# Editing a nanobody against a Sulfurimonas hemerythrin family protein

How do you hold a surface where oily side chains lie right beside charged ones? That was the problem posed by this mostly helical site on a hemerythrin family protein from Sulfurimonas. A binder had to cover leucine, methionine and tyrosine while accommodating the lysine, arginine and acids around them. Every structure and every verdict on binding here came from computation, not measurement.

The target: MQINDELKWNNVYSVGIESIDTQHKKLFEIVNRLFAIENTSDKTEEIKKILYEFSDYMRTHFDDEEKYMLSIGYPDIKEHILLHQNLVESLASVMNTPADIETIKTKMNVIAKEILVNHIVKEDTKILAHKLVKKYK

The starting nanobody: QVQLVESGGGLVQPGGRLRLSCAASGFNFDFYSMQWYRQSPGTERELVAAISPFRGSTDYGDSVKGRFTISRDNAKTTVYLEMNSLKPEDTATYYCSATFLWDDYWGRGTQVTVSS

Predicted complex (target, then binder):
């Protein structure tokens, strides 16, 4: 399966907060490794390790982002936490519904776009906007 | 090697209680959804309870809601089923199951018999 250009890091995905951007870049890097590796029987354990890494790092990233939002008094933090919870549950649904490796990677392509592209563009960019408004009040 | 070993089954009177345990080894337990299924002779296997990894969200079959409670202990790599207000209809072999990606692991089961 070939990764499409949407799942490659691009500076347009920057949310203007270095610590958050660093973690977003890491999530893209993990996804790129997943789709670069062949679906051969001798690679099955390597693919599983990459999926463990993505699941762990995504939860770590969401926890860290929520702590940041709390530290700046982000007013919509409760709603943002619910969005994170929904994404975690969607990922768990993909990872915990038994399927073959090709089906798992196909579903990961869809959910990775939701997590790394749609969520970042629509929701994480609002964090910087709040910080800037607060700064100039 | 992957092992799921159920215990705690037995004979109990209607209205009684049992606690089933499923000890897991040989896989990264924290990432797996854990389930209890049951099956009586001549019937299809049915979901009794499920518990998600990490957040611990639970789901129950309609016939056991309010009577059974699933829980997990990640430090002990063990999943539990607390069964209260047991009925003759709960008589079955109870199986522990673990799922993640392409893994679909099953225990050998433990018998629960509810009879006066």
């Amino acid at each position: 399966m070939q990764i499409n250009d949407e799942l490659k890091w691009n500076n347009v995905y920057s949310v203007g907060i270095e610590s958050i951007d660093t973690q977003h870049k890491k999530l893209f890097e993990i996804v790129n490794r997943l789709f670069a590796i062949e679906n051969t029987s001798d690679k099955t354990e390597e693919i599983k390790k990459i999926l463990y890494e993505f699941s762990d790092y995504m939860r770590t990233h969401f926890d860290d982002e929520e702590k940041y939002m709390l530290s700046i008094g982000y007013p919509d933090i409760k709603e943002h936490i619910l969005l994170h919870q929904n994404l975690v549950e969607s990922l768990a649904s993909v990872m915990n519904t038994p399927a073959d490796i090709e089906t798992i990677k196909t579903k990961m392509n869809v959910i990775a776009k939701e997590i790394l592209v749609n969520h970042i563009v629509k929701e994480d960019t609002k964090i910087l906007a709040h910080k800037l408004v607060k700064k100039y009040k | 090697q992957v092992q799921l070993v159920e215990s705690g089954g037995g004979l109990v009177q209607p209205g009684g209680r049992l606690r089933l345990s499923c000890a897991a080894s040989g896989f990264n337990f924290d990432f797996y959804s854990m389930q209890w299924y049951r099956q009586s002779p001549g019937t299809e296997r049915e979901l009794v309870a499920a518990i998600s990894p990490f957040r611990g969200s639970t789901d129950y079959g309609d016939s056991v809601k309010g009577r059974f409670t699933i829980s997990r202990d990640n430090a002990k790599t063990t999943v539990y089923l607390e069964m209260n207000s047991l009925k003759p209809e709960d008589t079955a072999t109870y199986y522990c199951s673990a799922t993640f990606l392409w893994d679909d692991y099953w225990g050998r089961g433990t018998q629960v018999t509810v009879s006066s």

Numbering ran sequentially along each chain, not by an antibody scheme. At the start, the binder's CDR3 laid F100, L101 and W102 across a patch that included target K48, L51, Y52 and M95. CDR1 met target Y52 and N96, and CDR2 reached target R59 and E89. Each step edited the best design so far, the template, and was judged against it.

Step 1. Predicted affinity following R55S+F100W turned out far lower. In CDR2, serine gave up arginine's salt bridge to target E89. In CDR3, tryptophan kept target Y52 and M95 and added K48 and L51, but its neighbours T99 and L101 lost hydrogen bonds to the target's backbone. The larger ring may have displaced the loop, though either edit could have been responsible.

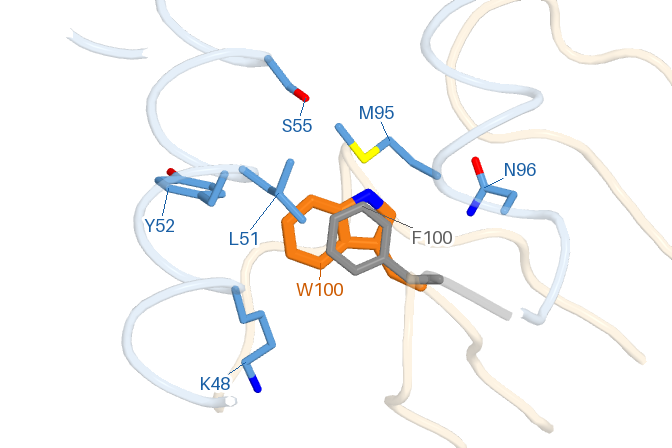
F100W with target K48, L51, Y52 and M95, showing the old side chain in gray, the new one in orange and target residues in blue. The close-ups each come from a single predicted structure, whose polar contacts are dashed; the text follows the consensus of the predictions, so the two can differ.

Step 2. According to the prediction, L101E+D104L made the binder far worse at holding the target. Binder L101 had nestled among target K48, L51, M95 and I104. Glutamate kept only K48 of these and came near the like-charged target E45, while the new L104 lost aspartate's contact with target P98. The whole binder shifted, plausibly because a charge suited that oily patch poorly.

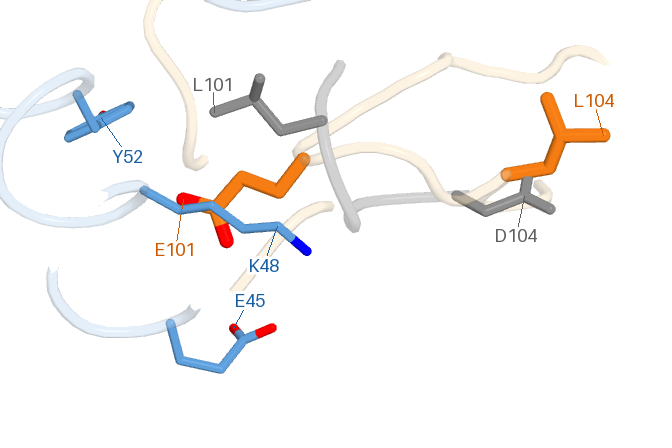
L101E+D104L near target E45, K48 and Y52, with the old binder laid onto the new pose.

Step 3. With R55L+W102L in place, predicted binding stayed about level, and the template was kept. Leucine 55 gave up the salt bridge but lay against target Q85, V88 and E89. Leucine 102 traded tryptophan's broad contact around target I47 and I101 for target D100 alone. Gains in CDR2, including a hydrogen bond from binder S52 to target E89, may have offset those losses.

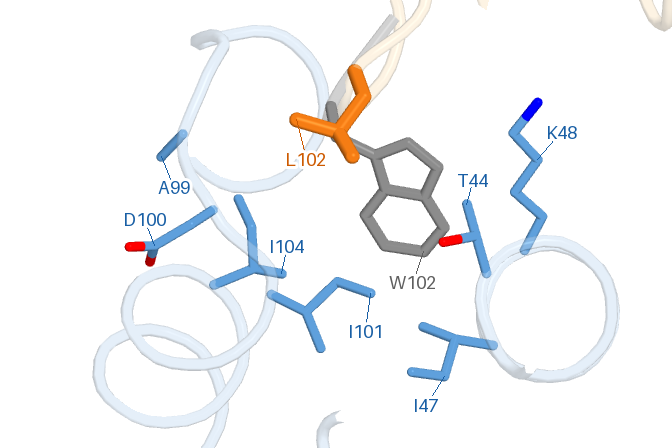
W102L with target T44, I47, K48, D100 and I101.

Step 4. Honestly, F54R+Y105T looked like a large setback in the prediction. Binder F54 had rested on target R59, whereas arginine met target Q85. At the end of CDR3, Y105 had only grazed target K48, and threonine found no steady partner. The pose shifted and CDR1 lost target Y52, but the contacts did not reveal which edit caused it.

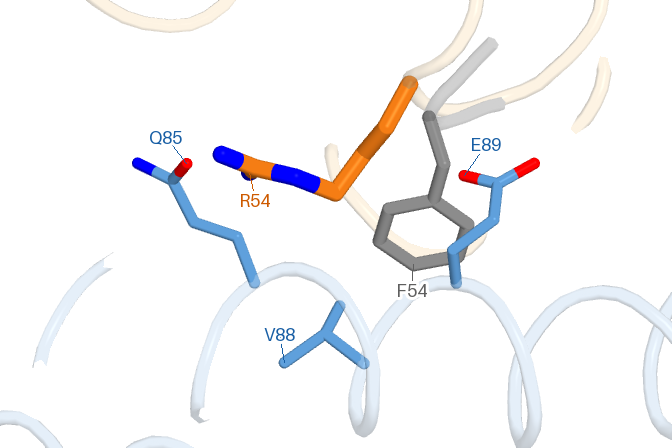
F54R near target Q85, V88 and E89, with the old binder laid onto the new pose.

Step 5. N28R+F100L tightened the binder's predicted grip, and this design became the template. In CDR1, arginine kept asparagine's contact with target Y52 and added a salt bridge to target D56, despite lying near the positive target R59. Leucine covered target Y52 and M95 as phenylalanine had, and binder F31 now reached M95 too. The new charge pair, the smaller side chain or both could have helped.

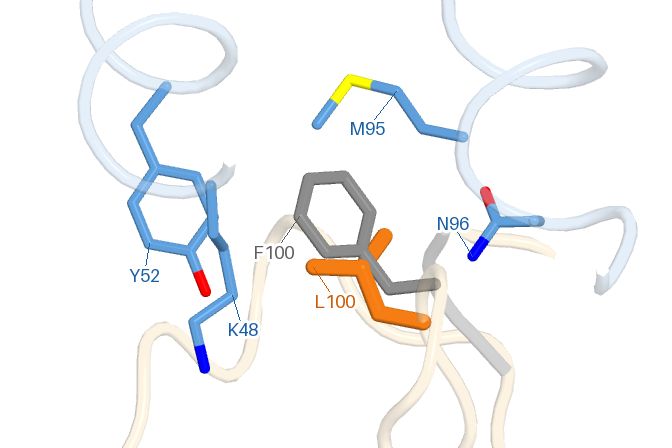
F100L with target K48, Y52, M95 and N96.

Step 6. The predicted change in binding for S33T+L101M was an increase, so both edits joined the template. In CDR1, S33 had hardly reached target N96, whereas threonine hydrogen-bonded to it. Methionine kept leucine's nonpolar contacts and backbone bond to target M95, and regained a backbone bond to target A99. Its flexible chain may have let the loop settle, although the credit could not be divided.

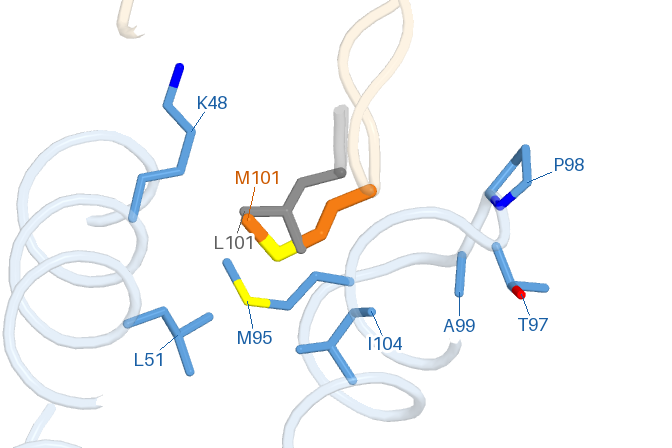
L101M with target K48, L51, M95, A99 and I104.

Step 7. Predicted affinity following R28N+M101L turned out far lower. Both edits restored starting residues, removing the arginine that paired with target D56 and the methionine that lay against target L51 and M95. The variant could not be placed reliably, so there were no new contacts to read. Since the starting design had bound in the model with both residues, context seemed to matter.

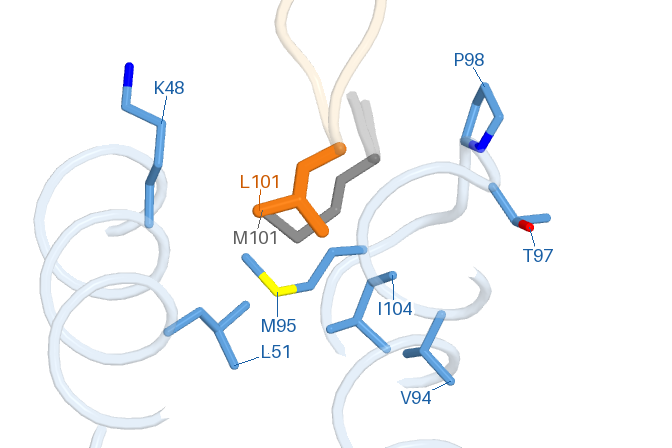
M101L with target K48, L51, M95 and I104.

Step 8. According to the prediction, Y32I+M101L left the binder much less able to hold the target. In CDR1, Y32 had brushed target K48, Y52 and N96, and isoleucine brushed only N96. Leucine lost target I104 and the backbone bond to target A99. Binder R28 and F31 also left target Y52 for R59, so the tyrosine may have been helping to position CDR1.

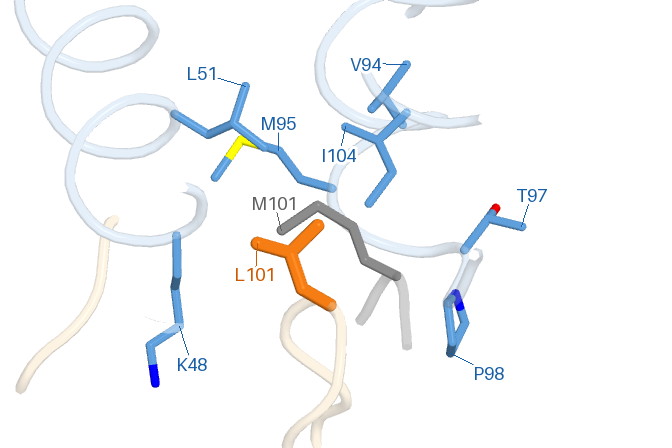
M101L among target K48, L51, V94, M95 and I104.

Step 9. With F31I+T99K in place, predicted binding fell steeply. Binder F31 had spanned target Y52, S55 and M95, with its backbone bonded to target N96, while T99 in CDR3 had scarcely met N96. No dependable model of the complex emerged. Losing the flat ring could explain that, but so could introducing a long, charged lysine.

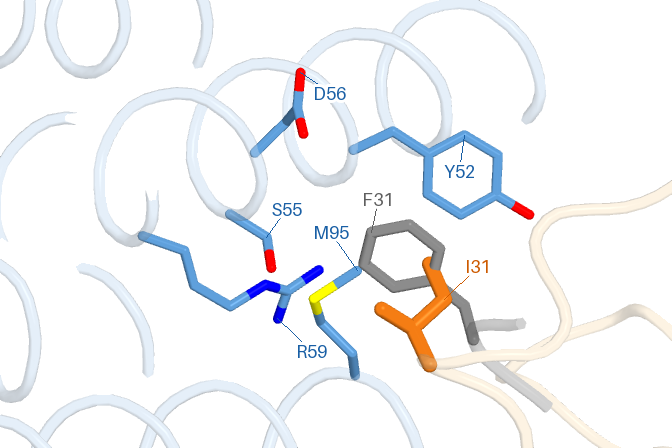
F31I with target Y52, S55, R59 and M95.

Step 10. Frankly, R28N+L100F looked like a long way backward for predicted binding. It removed the arginine facing target D56 and put a ring back where leucine had met target Y52, M95 and N96. The binder's placement became uncertain. This was simply the starting design plus S33T+L101M, so the benefit of that pair apparently depended on R28, L100 or both.

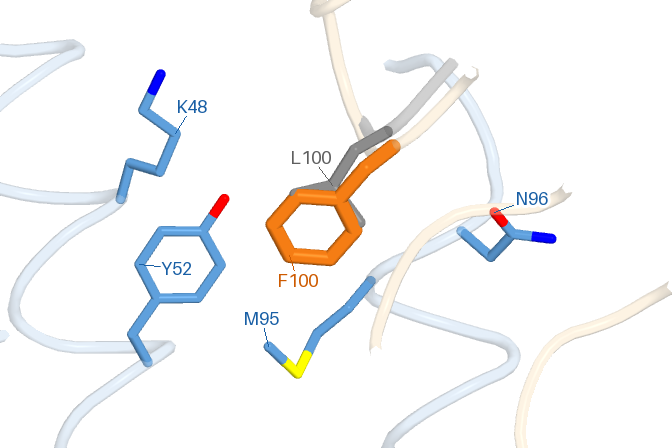
L100F with target K48, Y52, M95 and N96.

Step 11. F31N+F54Y greatly loosened the modelled grip. A small polar amide replaced the ring over target Y52 and M95, and a hydroxyl was added to the ring against target R59 and A92. No trustworthy pose remained to inspect. Position 31 had undergone the bigger chemical change, which made it the likelier cause, though not a proven one.

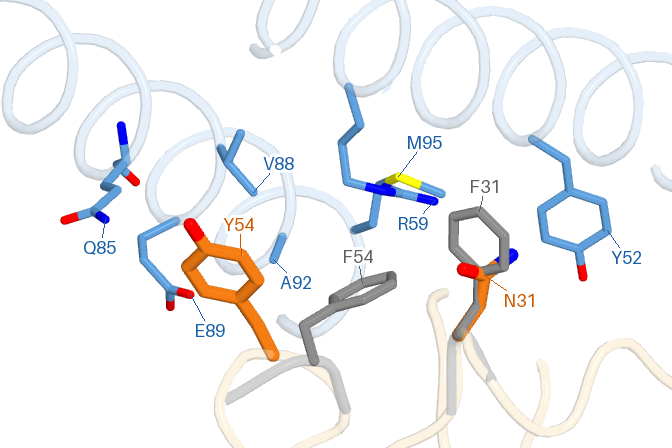
F31N+F54Y near target Y52, R59, A92 and M95, with the variant laid onto the template's pose.

Step 12. The predicted change in binding for Y32T+R55S was a large decrease. Threonine replaced a ring on the fringe of target K48, Y52 and N96, and serine could not reproduce the salt bridge to target E89. The model found no convincing arrangement. Step 3 had tolerated losing that bridge, so charge alone seemed an incomplete explanation.

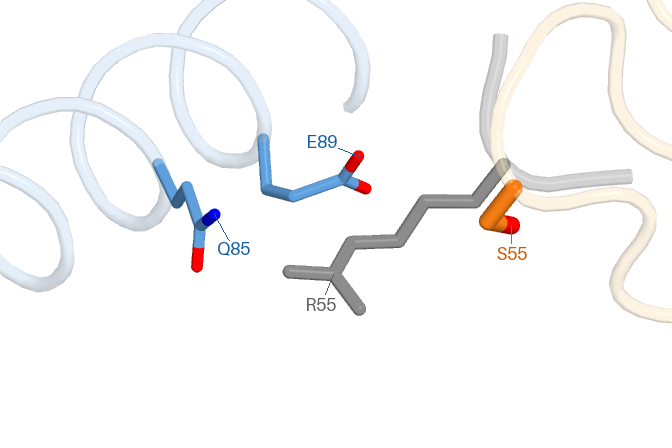
R55S near target Q85 and E89, with the variant laid onto the template's pose.

Step 13. Predicted affinity following F31V+L100W turned out much lower. Binder F31 and L100 had shared target Y52 and M95, and these edits shrank one while enlarging the other. The resulting pose was too uncertain to interpret. Both replacements were hydrophobic, which suggested that shape mattered here as well as oiliness.

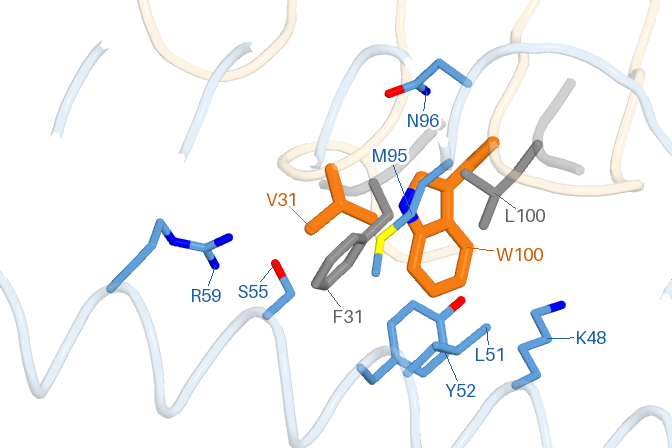
F31V+L100W with target L51, Y52, S55, M95 and N96.

Step 14. According to the prediction, Y32P+D103N made the binder far worse at holding on. Proline replaced the lightly contacting tyrosine and would have restricted the CDR1 backbone. In CDR3, asparagine removed the charge that had paired with target K48. Either could have mattered, and without a credible pose I could not say which.

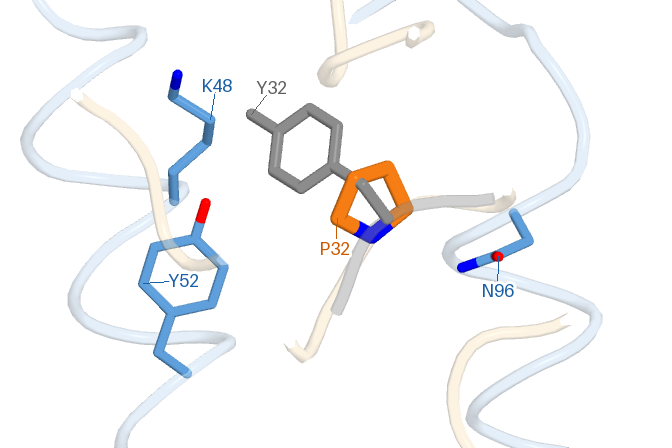
Y32P near target K48, Y52 and N96, with the variant laid onto the template's pose.

Step 15. With T33N+F54R in place, predicted binding stayed roughly level, and the template stood. Asparagine still hydrogen-bonded to target N96, now through that residue's backbone. Arginine lay against target R59 despite their like charges, but lost target A92. Binder Y32 and Y105 gained hydrogen bonds to target K48, perhaps compensating. So F54R, also present in step 4, could be tolerated in some settings.

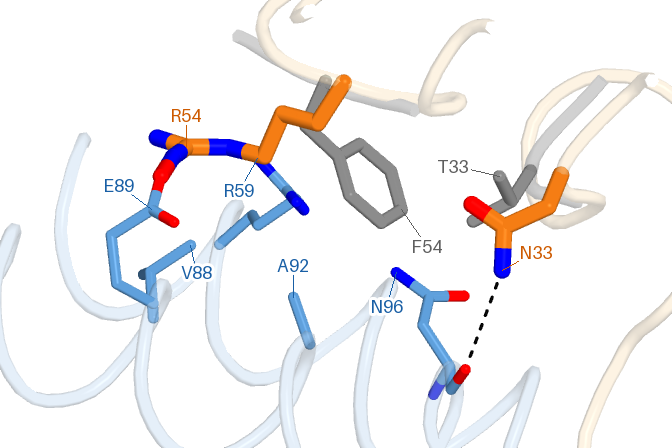
T33N+F54R with target R59, E89, A92 and N96.

Step 16. Honestly, R55N+W102N looked like a setback for predicted binding. Asparagine 55 touched target E89 without a salt bridge. Asparagine 102 exchanged tryptophan's coverage of target T44, I47, K48, I101 and I104 for a hydrogen bond to the backbone of target A99, and binder M101 lost target L51. The polar bond probably did not repay the lost nonpolar contact.

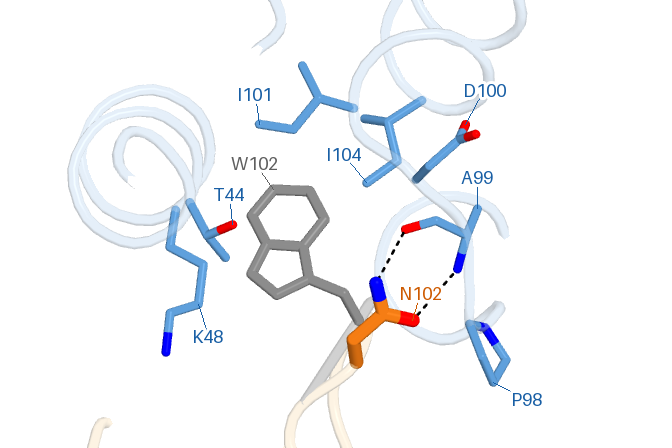
W102N with target T44, K48, A99, I101 and I104.

Step 17. T33G+W102F loosened the predicted grip. Glycine had no side chain to bond with target N96 and made only faint contact there. Phenylalanine kept tryptophan's partners and added target D100. That pointed toward the lost hydrogen bond, or a floppier CDR1, although the smaller ring might also have contributed.

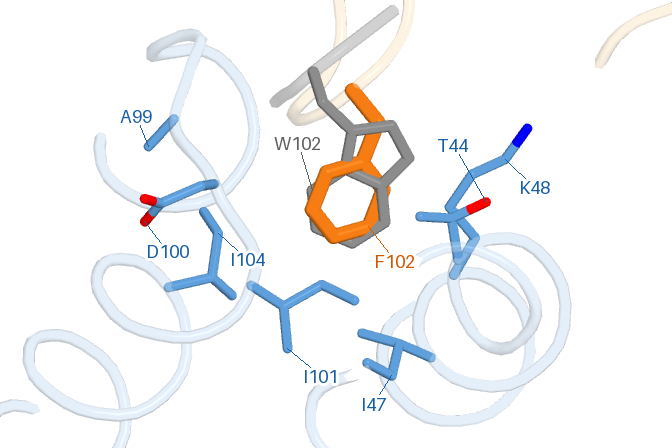
W102F with target T44, I47, K48, D100, I101 and I104.

Step 18. The predicted change in binding for R55Y+M101R was a steep decrease. Tyrosine removed the positive charge facing target E89, and arginine brought one to where methionine had lain among target L51, M95 and I104. The complex could not be modelled with confidence. As in step 2, a charge at binder position 101 was a plausible cause, though it was never tested alone.

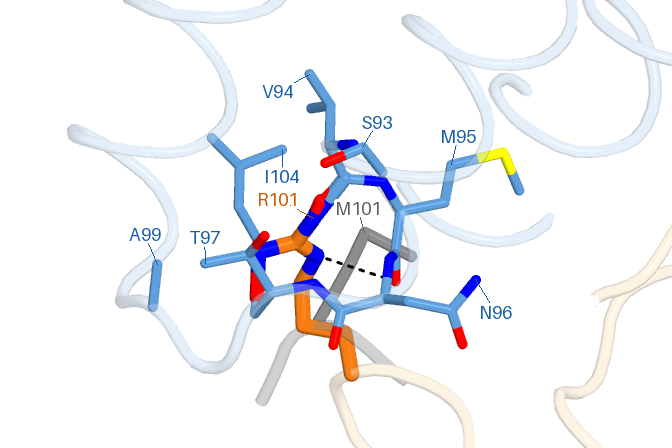
M101R with target V94, M95, N96, A99 and I104.

The best design overall was the template from step 6, carrying N28R+S33T+F100L+L101M. It had a confidently modelled interface and better predicted binding than the start.

Its sequence: QVQLVESGGGLVQPGGRLRLSCAASGFRFDFYTMQWYRQSPGTERELVAAISPFRGSTDYGDSVKGRFTISRDNAKTTVYLEMNSLKPEDTATYYCSATLMWDDYWGRGTQVTVSS

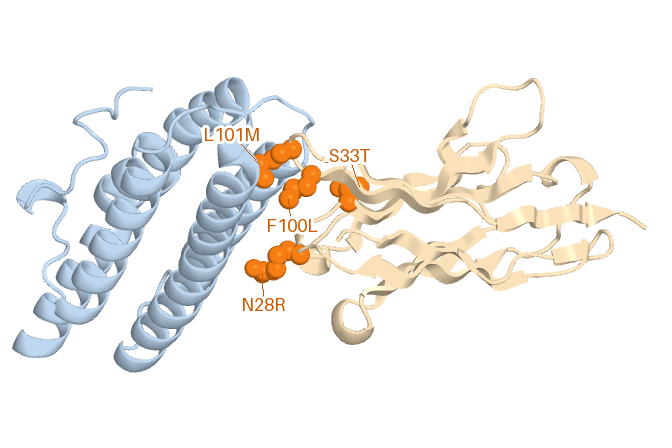
The whole final complex, with the target in pale blue, the binder in pale orange and side chains that differ from the start as orange spheres.

So what did this target want? Every step changed residues in pairs, so each preference remained an inference. At the centre, the predictions favored nonpolar side chains of the right shape: binder F31 and L100 over target Y52 and M95, and M101 against target L51, M95 and I104, with its backbone bonded to the target's. Binder W102 covered target I47 and I101, although leucine was tolerated there alongside R55L.

Around that centre, the predictions favored matched polar partners: binder R28 with target D56, D103 with target K48, and a small hydrogen-bonding side chain at position 33 for target N96. CDR2 was more negotiable, with F54 against target R59 and R55 against target E89 each replaceable in one combination.

The changes to avoid, by these predictions, were a charge at binder position 101, tryptophan at 100, a small polar residue at 55 or 102, and loss of the aromatic ring at 31 or 32, even though Y32 itself made little contact with the target.